# Side-chain changes in an antibody Fv modelled against a small zinc finger protein

The target is the small CPxCG-related zinc finger protein from Desulfovibrionaceae: MADATTIILGGVECDYDPQTKTALVYCANCSERNEVEVWLSEDGLAEYAGFVCEKCGYFNTPEG

The starting Fv, with heavy (HC) and light (LC) chains each numbered sequentially, is: VH: QVQLQQSGAEVKKPGESLKISCEASGYDLTNLRIGWVRQMPGKGLEWMGIIKPALGAKRYSPPFQGQVTITADRSITTAYLEWSSLKASDTAMYYCARVVFGYDEPAMDPWGQGTLVTVSS VL: DIQMTQSPDSLAVSLGERATINCESSQTLLSSHQGLLFLAWYQQKPGQPPKLLISWGSKRASGVPDRFSGSGSGTSFTLTISSLQAEDVAVYYCQQTLQLPFTFGQGTRLEIK

Computed backbone of the complex, before any changes:
Amino acid sequence: MADATTIILGGVECDYDPQTKTALVYCANCSERNEVEVWLSEDGLAEYAGFVCEKCGYFNTPEG
Amino acid sequence: QVQLQQSGAEVKKPGESLKISCEASGYDLTNLRIGWVRQMPGKGLEWMGIIKPALGAKRYSPPFQGQVTITADRSITTAYLEWSSLKASDTAMYYCARVVFGYDEPAMDPWGQGTLVTVSS
Amino acid sequence: DIQMTQSPDSLAVSLGERATINCESSQTLLSSHQGLLFLAWYQQKPGQPPKLLISWGSKRASGVPDRFSGSGSGTSFTLTISSLQAEDVAVYYCQQTLQLPFTFGQGTRLEIK
Repeated sequence: MADATTIILGGVECDYDPQTKTALVYCANCSERNEVEVWLSEDGLAEYAGFVCEKCGYFNTPEG
Repeated sequence: QVQLQQSGAEVKKPGESLKISCEASGYDLTNLRIGWVRQMPGKGLEWMGIIKPALGAKRYSPPFQGQVTITADRSITTAYLEWSSLKASDTAMYYCARVVFGYDEPAMDPWGQGTLVTVSS
Repeated sequence: DIQMTQSPDSLAVSLGERATINCESSQTLLSSHQGLLFLAWYQQKPGQPPKLLISWGSKRASGVPDRFSGSGSGTSFTLTISSLQAEDVAVYYCQQTLQLPFTFGQGTRLEIK
């Protein structure tokens, strides 16, 4: 989609694809980018359940 | 601790609308997430979706997308499950529960007491 | 979506005997770096909401008796009741807690033989 935007996740600005409802989030352990499913409020605030990094297997959690 | 109180049982006819509630009380409700689970008579538990009332952010399980509406009122930390036009197949017990994930023990705990919805002619 | 399959669908076990319930996921539920298993078990007695028994695949929730234990690897999980009590008659559900939708197994009905 040509209208990819950014959102704030855990205080960090992330690239966001509104077609897939995914954000690019960096792994806290190895810095690999991961595509993470998110859901948004009407105000554009984002939430996610956490993810296991595809590269290193580290579980990343939303830190609010 | 967190407690969840659901609205009372409902007996409805097909085509009628319905909105049931799950009110949270207790400490530190800012990060509260509420999940909805359906249990049809004699059947298992089905994940319907989740909402974070403080944000209004929500996500549905695919079979329920477009079939029900999940909303919240952040001022009273209450989640809602709403049908615009009930079907007999909506007859079920509906539970809400606090959903925990991240480094806290990921699970659903506590659960509301359930709301029985009966839809019949 | 991660699919969860329980076996058996029902079982009958004599009081004081060991009951074993299995659960299998369609994808790994293991964080390999941290060794975390994203699996929960619930007990549902007739007329009651589900009650959390186990989180993290093996950690008993507060107030859950020691006879309940959970174990597993990335895709295969077991709930064990070491010495069945009359109050353990219930339906038991596994649930994956790794990614939305947080799907449940179909349930296993446990009865006294």

However plausible, the structures and binding effects described here are computed, not measured.

(1) LC Leu98Ile is predicted to keep affinity about unchanged. In CDR-L3, the leucine lies against target Val52. Isoleucine is similarly hydrophobic, but the mutant cannot be placed reliably, so its contacts are unknown. The starting design remains the parent.

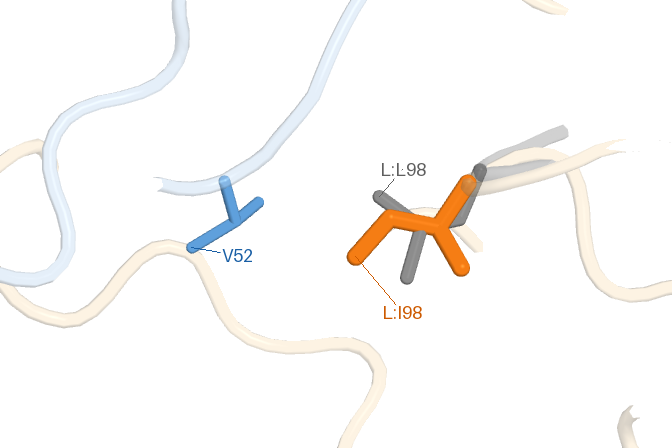
LC Leu98Ile beside target Val52, with the old side chain gray, the new one orange and the target blue. Each close-up shows one of several predicted models, with close polar atoms joined by dashes; the discussion ignores those that don't recur across predictions.

(2) The predicted effect of HC Arg33Ser/HC Leu55Tyr/LC Ser31Tyr is a reduction in binding. In the parent, these residues respectively form a salt bridge with target Glu47, contact Leu45 and hydrogen-bond to the Gly57 backbone. The mutant's placement is uncertain, though serine cannot supply arginine's charge. The parent stands.

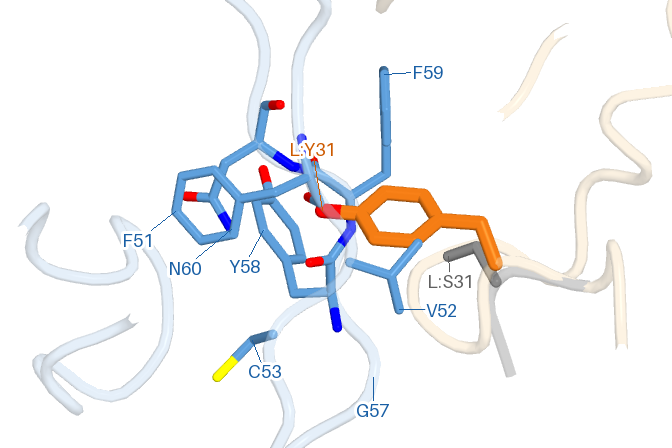
LC Ser31Tyr, overlaid on the parent's pose, near target Val52, Gly57, Tyr58 and Phe59.

(3) HC Gly102Tyr/LC Ser31Gly/LC Phe38Leu weakens predicted binding and is set aside. HC Gly102 grazes target Ala49, Phe59 and Thr61, while LC Phe38 rests on Phe59. Crowding by tyrosine or loss of the serine hydroxyl could be responsible, but no dependable structure emerges.

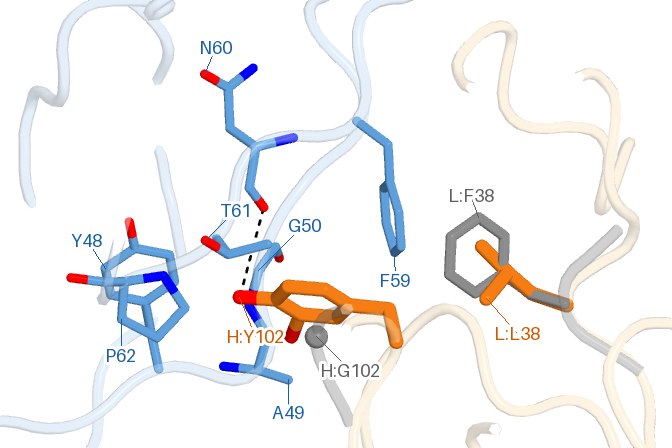
HC Gly102Tyr and LC Phe38Leu near target Ala49, Phe59 and Thr61.

(4) LC Ser32Asp/LC Leu100Met lowers predicted affinity and is dropped. The serine skirts target Cys56 and Gly57, and the leucine contacts Trp39. The new arrangement is unresolved; aspartate may suit an acidic target poorly, and methionine's flexibility may make packing costlier.

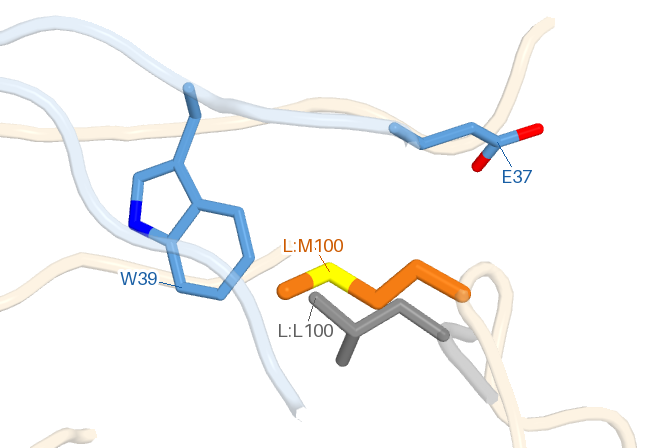
LC Leu100Met beside target Glu37 and Trp39.

(5) For HC Ala57Pro/HC Gly102Leu/LC Leu100Phe, the computed effect is reduced binding. HC Ala57, in CDR-H2, lies along target strand residues Trp39, Leu40 and Ser41. Proline constrains the backbone, and the other changes add bulk near target Ala49 and Trp39. Without a trustworthy model, these possible causes remain conjecture. The parent is kept.

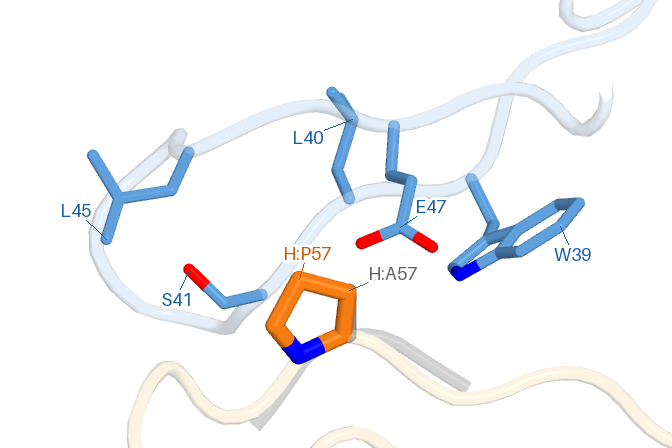
HC Ala57Pro beside target Trp39, Leu40 and Ser41.

(6) HC Ala54Glu/LC Phe38Leu strengthens predicted binding and becomes the parent. HC position 54 makes no lasting target contact before or after, while LC Leu38 preserves the contact with target Phe59. That ring gains LC Trp56 as a partner and loses HC Tyr103. HC Leu55 gains a backbone hydrogen bond to target Ser41, and HC Asn31 reaches Glu63. Repacking around Phe59 may help, although neither change is tested alone.

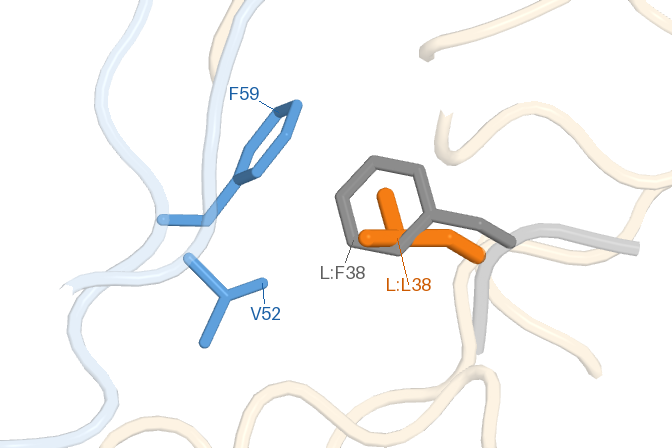
LC Phe38Leu beside target Val52 and Phe59.

(7) HC Arg59Thr/LC Ser32Gly is expected to lower affinity and is discarded. The arginine both pairs with target Glu37 and lies against Trp39, a double role that short, neutral threonine is unlikely to fill. Glycine might also loosen the backbone hydrogen bond from LC position 32 to target Gly57. The mutant's geometry is too uncertain to check either idea.

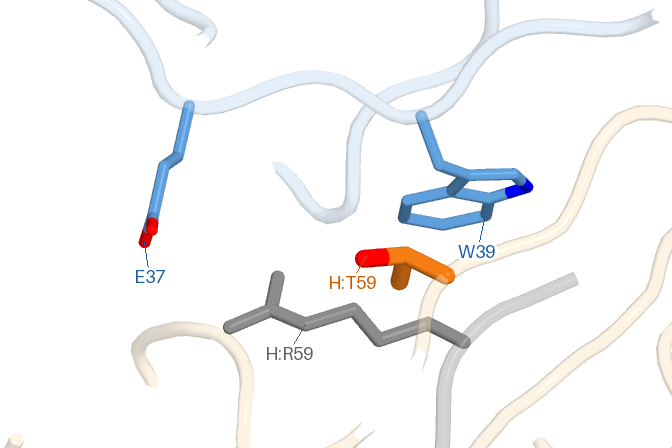
HC Arg59Thr beside target Glu37 and Trp39.

(8) The effect of HC Leu55Tyr on modelled binding is roughly neutral. Tyrosine keeps the contact with target Leu45 but loses the backbone hydrogen bond to Ser41, which HC Ala57 now touches. The site apparently accommodates a ring without clear benefit, and the parent is unchanged.

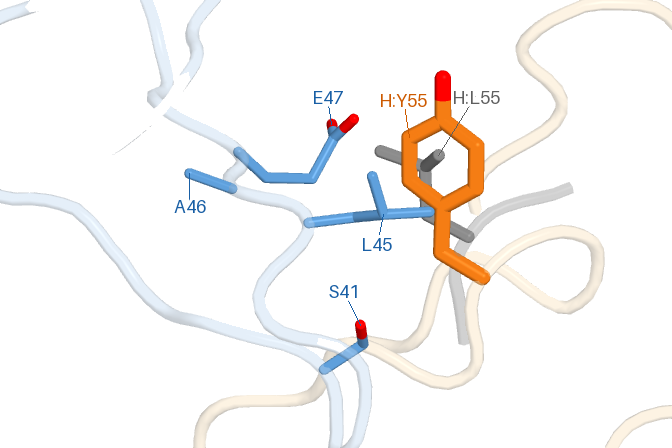
HC Leu55Tyr beside target Ser41, Leu45, Ala46 and Glu47.

(9) LC Leu38Thr/LC Phe102Thr greatly weakens predicted binding and is rejected. The leucine covers target Phe59, whereas the phenylalanine only brushes Ala49. No reliable complex is obtained, but two small polar residues plausibly remove hydrophobic packing, whether against the target or within the Fv.

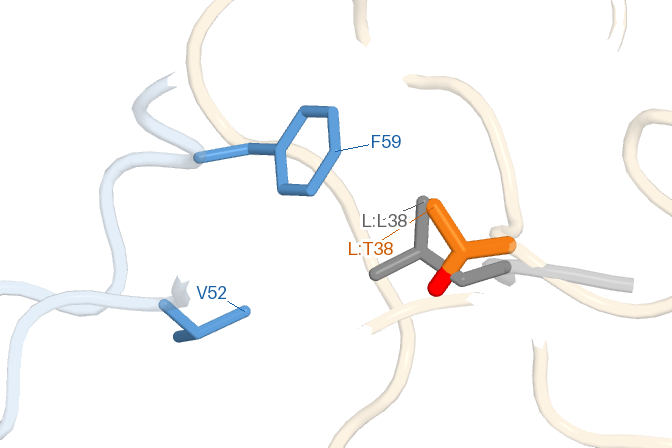
LC Leu38Thr beside target Val52 and Phe59.

(10) HC Leu55Ala/LC Leu38Trp/LC Leu100Tyr sharply lowers computed affinity, so the parent stays. These leucines contact target Leu45, Phe59, and Trp39 with Ala49, respectively. Alanine may leave a gap, and the larger rings may overfill their sites, though the mutant's position is undetermined.

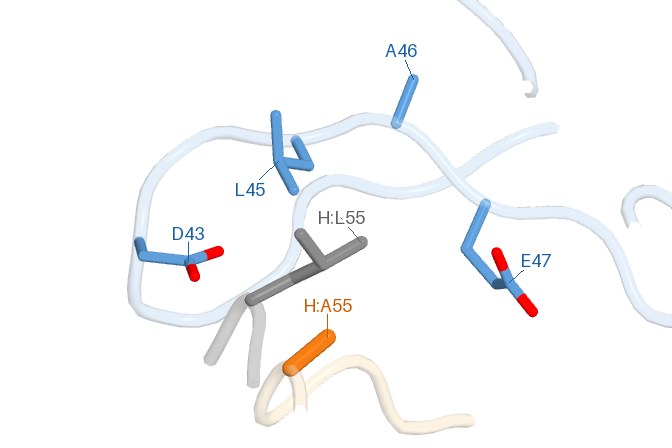
HC Leu55Ala near target Leu45, Ala46 and Glu47.

(11) The predicted effect of LC Ser31Trp is a large reduction in binding, and it is not retained. This CDR-L1 serine hydrogen-bonds to the backbone of target Gly57. Although the mutant cannot be positioned with confidence, the change is isolated. With the tyrosine and glycine mutants also faring poorly, it suggests a need for a small polar side chain.

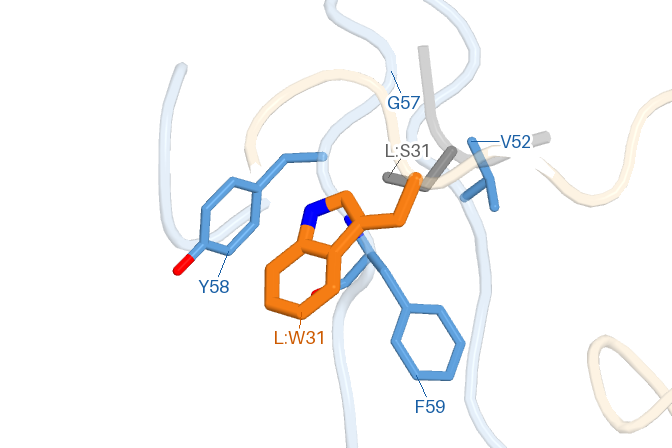
LC Ser31Trp near target Gly57, Tyr58 and Phe59.

(12) HC Phe101Ile/HC Tyr103Phe/LC Leu98Tyr strengthens predicted binding and becomes the parent. In CDR-H3, Ile101 keeps the contacts with target Ala49 and Pro62, while Phe103 rests on Glu63 and Gly64 where tyrosine only skimmed Thr61. LC Tyr98 firms up a by now marginal contact with target Val52. HC Ile50 and HC Ala57 gain packing and a backbone hydrogen bond, respectively, with target Trp39. Broader packing may explain the gain, but no single change can be credited.

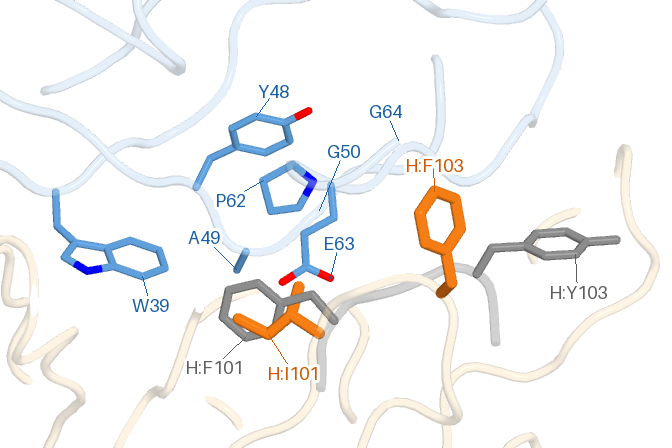
HC Phe101Ile and HC Tyr103Phe near target Ala49, Pro62, Glu63 and Gly64.

(13) HC Arg33Ser/HC Ile101Phe/LC Phe102Leu is predicted to lower affinity greatly and is abandoned. HC Arg33, in CDR-H1, now forms salt bridges with both target Glu47 and Glu63. The mutant yields no credible structure, but losing this charge seems likelier to matter than restoring the original ring at HC 101 or trimming LC 102 beside target Ala49.

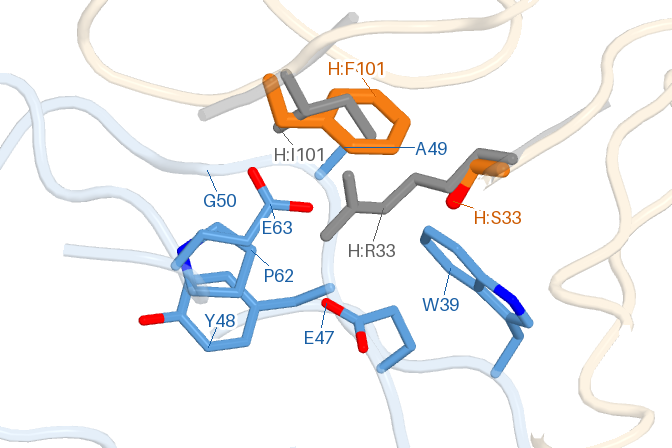
HC Ile101Phe and HC Arg33Ser near target Glu47, Ala49, Pro62 and Glu63.

(14) The computed effect of HC Arg33Tyr/HC Gly102Tyr/LC His33Tyr is a steep reduction in binding. Besides removing the arginine's charge and adding bulk near target Thr61, it replaces a histidine that lies against Gly57 and Tyr58 and bonds to Gly57 backbone to backbone. The new contacts are unknown, and the parent is retained.

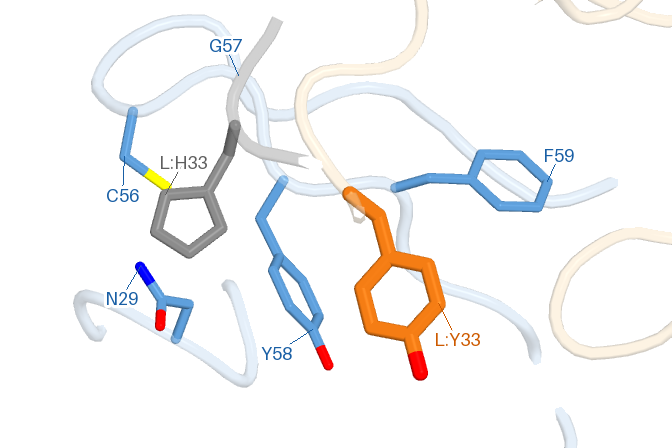
LC His33Tyr, overlaid on the parent's pose, near target Gly57 and Tyr58.

(15) HC Arg33Leu/HC Lys52Arg/HC Gly56Asp severely weakens predicted binding and is not adopted. HC Arg33 and HC Lys52 both pair with target Glu47, and HC Gly56 just touches Ser41. Arginine at HC 52 conserves charge, but the other changes make the binder more negative near an acidic surface. This explanation is tentative, since the complex is poorly defined.

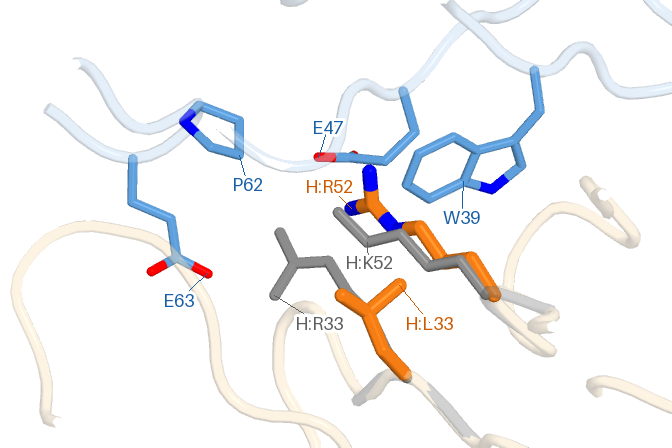
HC Lys52Arg and HC Arg33Leu, overlaid on the parent's pose, near target Glu47 and Glu63.

(16) HC Glu54Ala/HC Leu55Tyr/HC Ile101Phe raises predicted affinity and becomes the parent. HC position 54 still lacks a stable contact. HC Tyr55 gives up the backbone bond to target Ser41 but covers Ala46 as well as Leu45, and HC Phe101 adds target Tyr48 to Ala49 and Pro62. HC Ala57 loses its bond to target Trp39. Wider aromatic coverage or removal of a negative charge may contribute; the tyrosine alone was neutral in mutant 8.

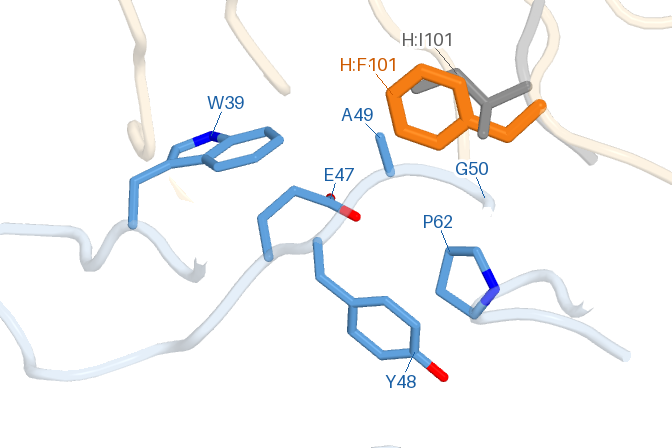
HC Ile101Phe near target Trp39, Tyr48, Ala49 and Pro62.

(17) The predicted effect of HC Asp104Pro is an improvement in binding, and it is carried forward. Neither residue contacts the target steadily, so the effect is presumably indirect, perhaps through a stiffer CDR-H3 or less negative charge. HC Phe101 gains target Trp39, HC Tyr55 reaches Glu47, and LC Ser31 hydrogen-bonds to the Phe59 backbone, while HC Asn31 leaves Glu63.

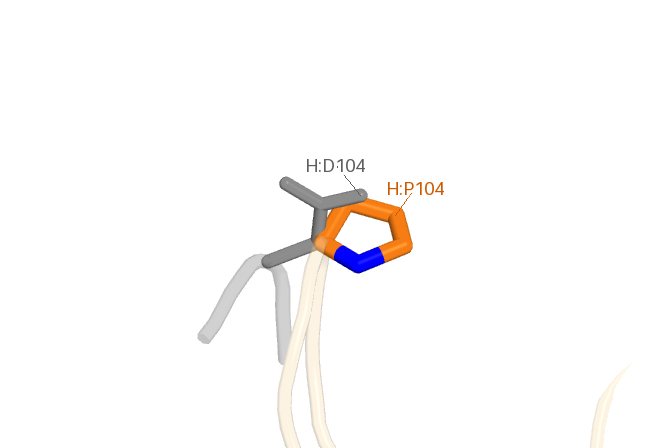
HC Asp104Pro, with no target residue close enough to be drawn.

(18) HC Tyr55Lys/HC Phe103Lys/LC Tyr98Leu weakens predicted binding, leaving the parent in place. HC Lys55 keeps target Leu45 and adds a salt bridge with Glu47 and hydrogen bonds to Ser41 and Ala46. HC Lys103 bonds to the target Gly64 backbone, whereas phenylalanine had only grazed Thr61. LC Leu98 loosens the contact with target Val52. The new polar contacts may not repay desolvation and lost aromatic packing.

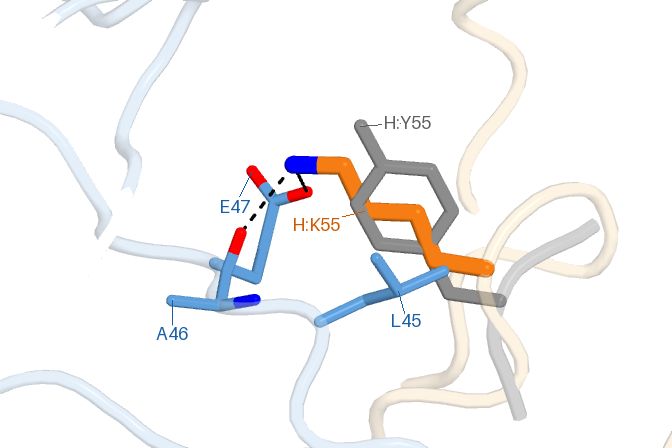
HC Tyr55Lys beside target Leu45, Ala46 and Glu47.

The best design is mutant 17, carrying HC Leu55Tyr/HC Tyr103Phe/HC Asp104Pro/LC Phe38Leu/LC Leu98Tyr. It has a confidently modelled interface and is predicted to bind far better than the start.

Its sequence is: VH: QVQLQQSGAEVKKPGESLKISCEASGYDLTNLRIGWVRQMPGKGLEWMGIIKPAYGAKRYSPPFQGQVTITADRSITTAYLEWSSLKASDTAMYYCARVVFGFPEPAMDPWGQGTLVTVSS VL: DIQMTQSPDSLAVSLGERATINCESSQTLLSSHQGLLLLAWYQQKPGQPPKLLISWGSKRASGVPDRFSGSGSGTSFTLTISSLQAEDVAVYYCQQTYQLPFTFGQGTRLEIK

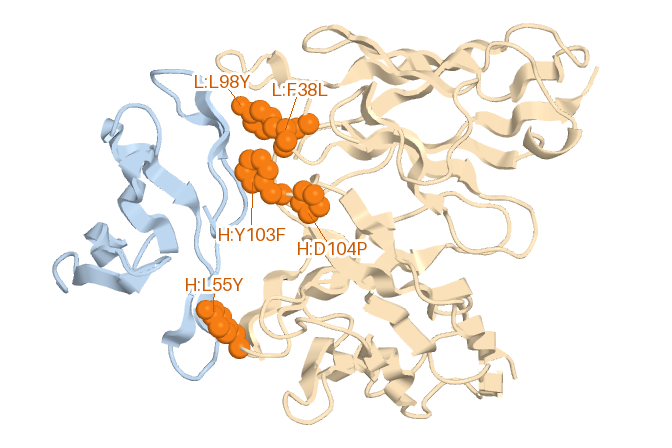
The final complex, with the target pale blue, the binder pale orange and side chains differing from the start as orange spheres.

The predictions favor a binder that meets the target's glutamates with positive charge: HC Arg33 for Glu47 and Glu63, HC Lys52 for Glu47, and HC Arg59 for Glu37. They favor aromatic residues at HC 55 over target Leu45 and Ala46, HC 101 across Trp39, Tyr48, Ala49 and Pro62, and LC 98 on Val52. Leucine suits LC 38, alongside LC Trp56 on target Phe59, and LC 100, on Trp39 and Ala49. LC residues 31 to 34 hold the target's Gly57–Phe59 backbone, with serine preferred at LC 31. Proline at HC 104 helps without direct contact.

The clearest thing to avoid is bulk at LC 31. On weaker evidence from combined changes, the predictions also disfavor removing either interface arginine, enlarging HC Gly102 or LC Leu100, and trading aromatic packing for extra lysines.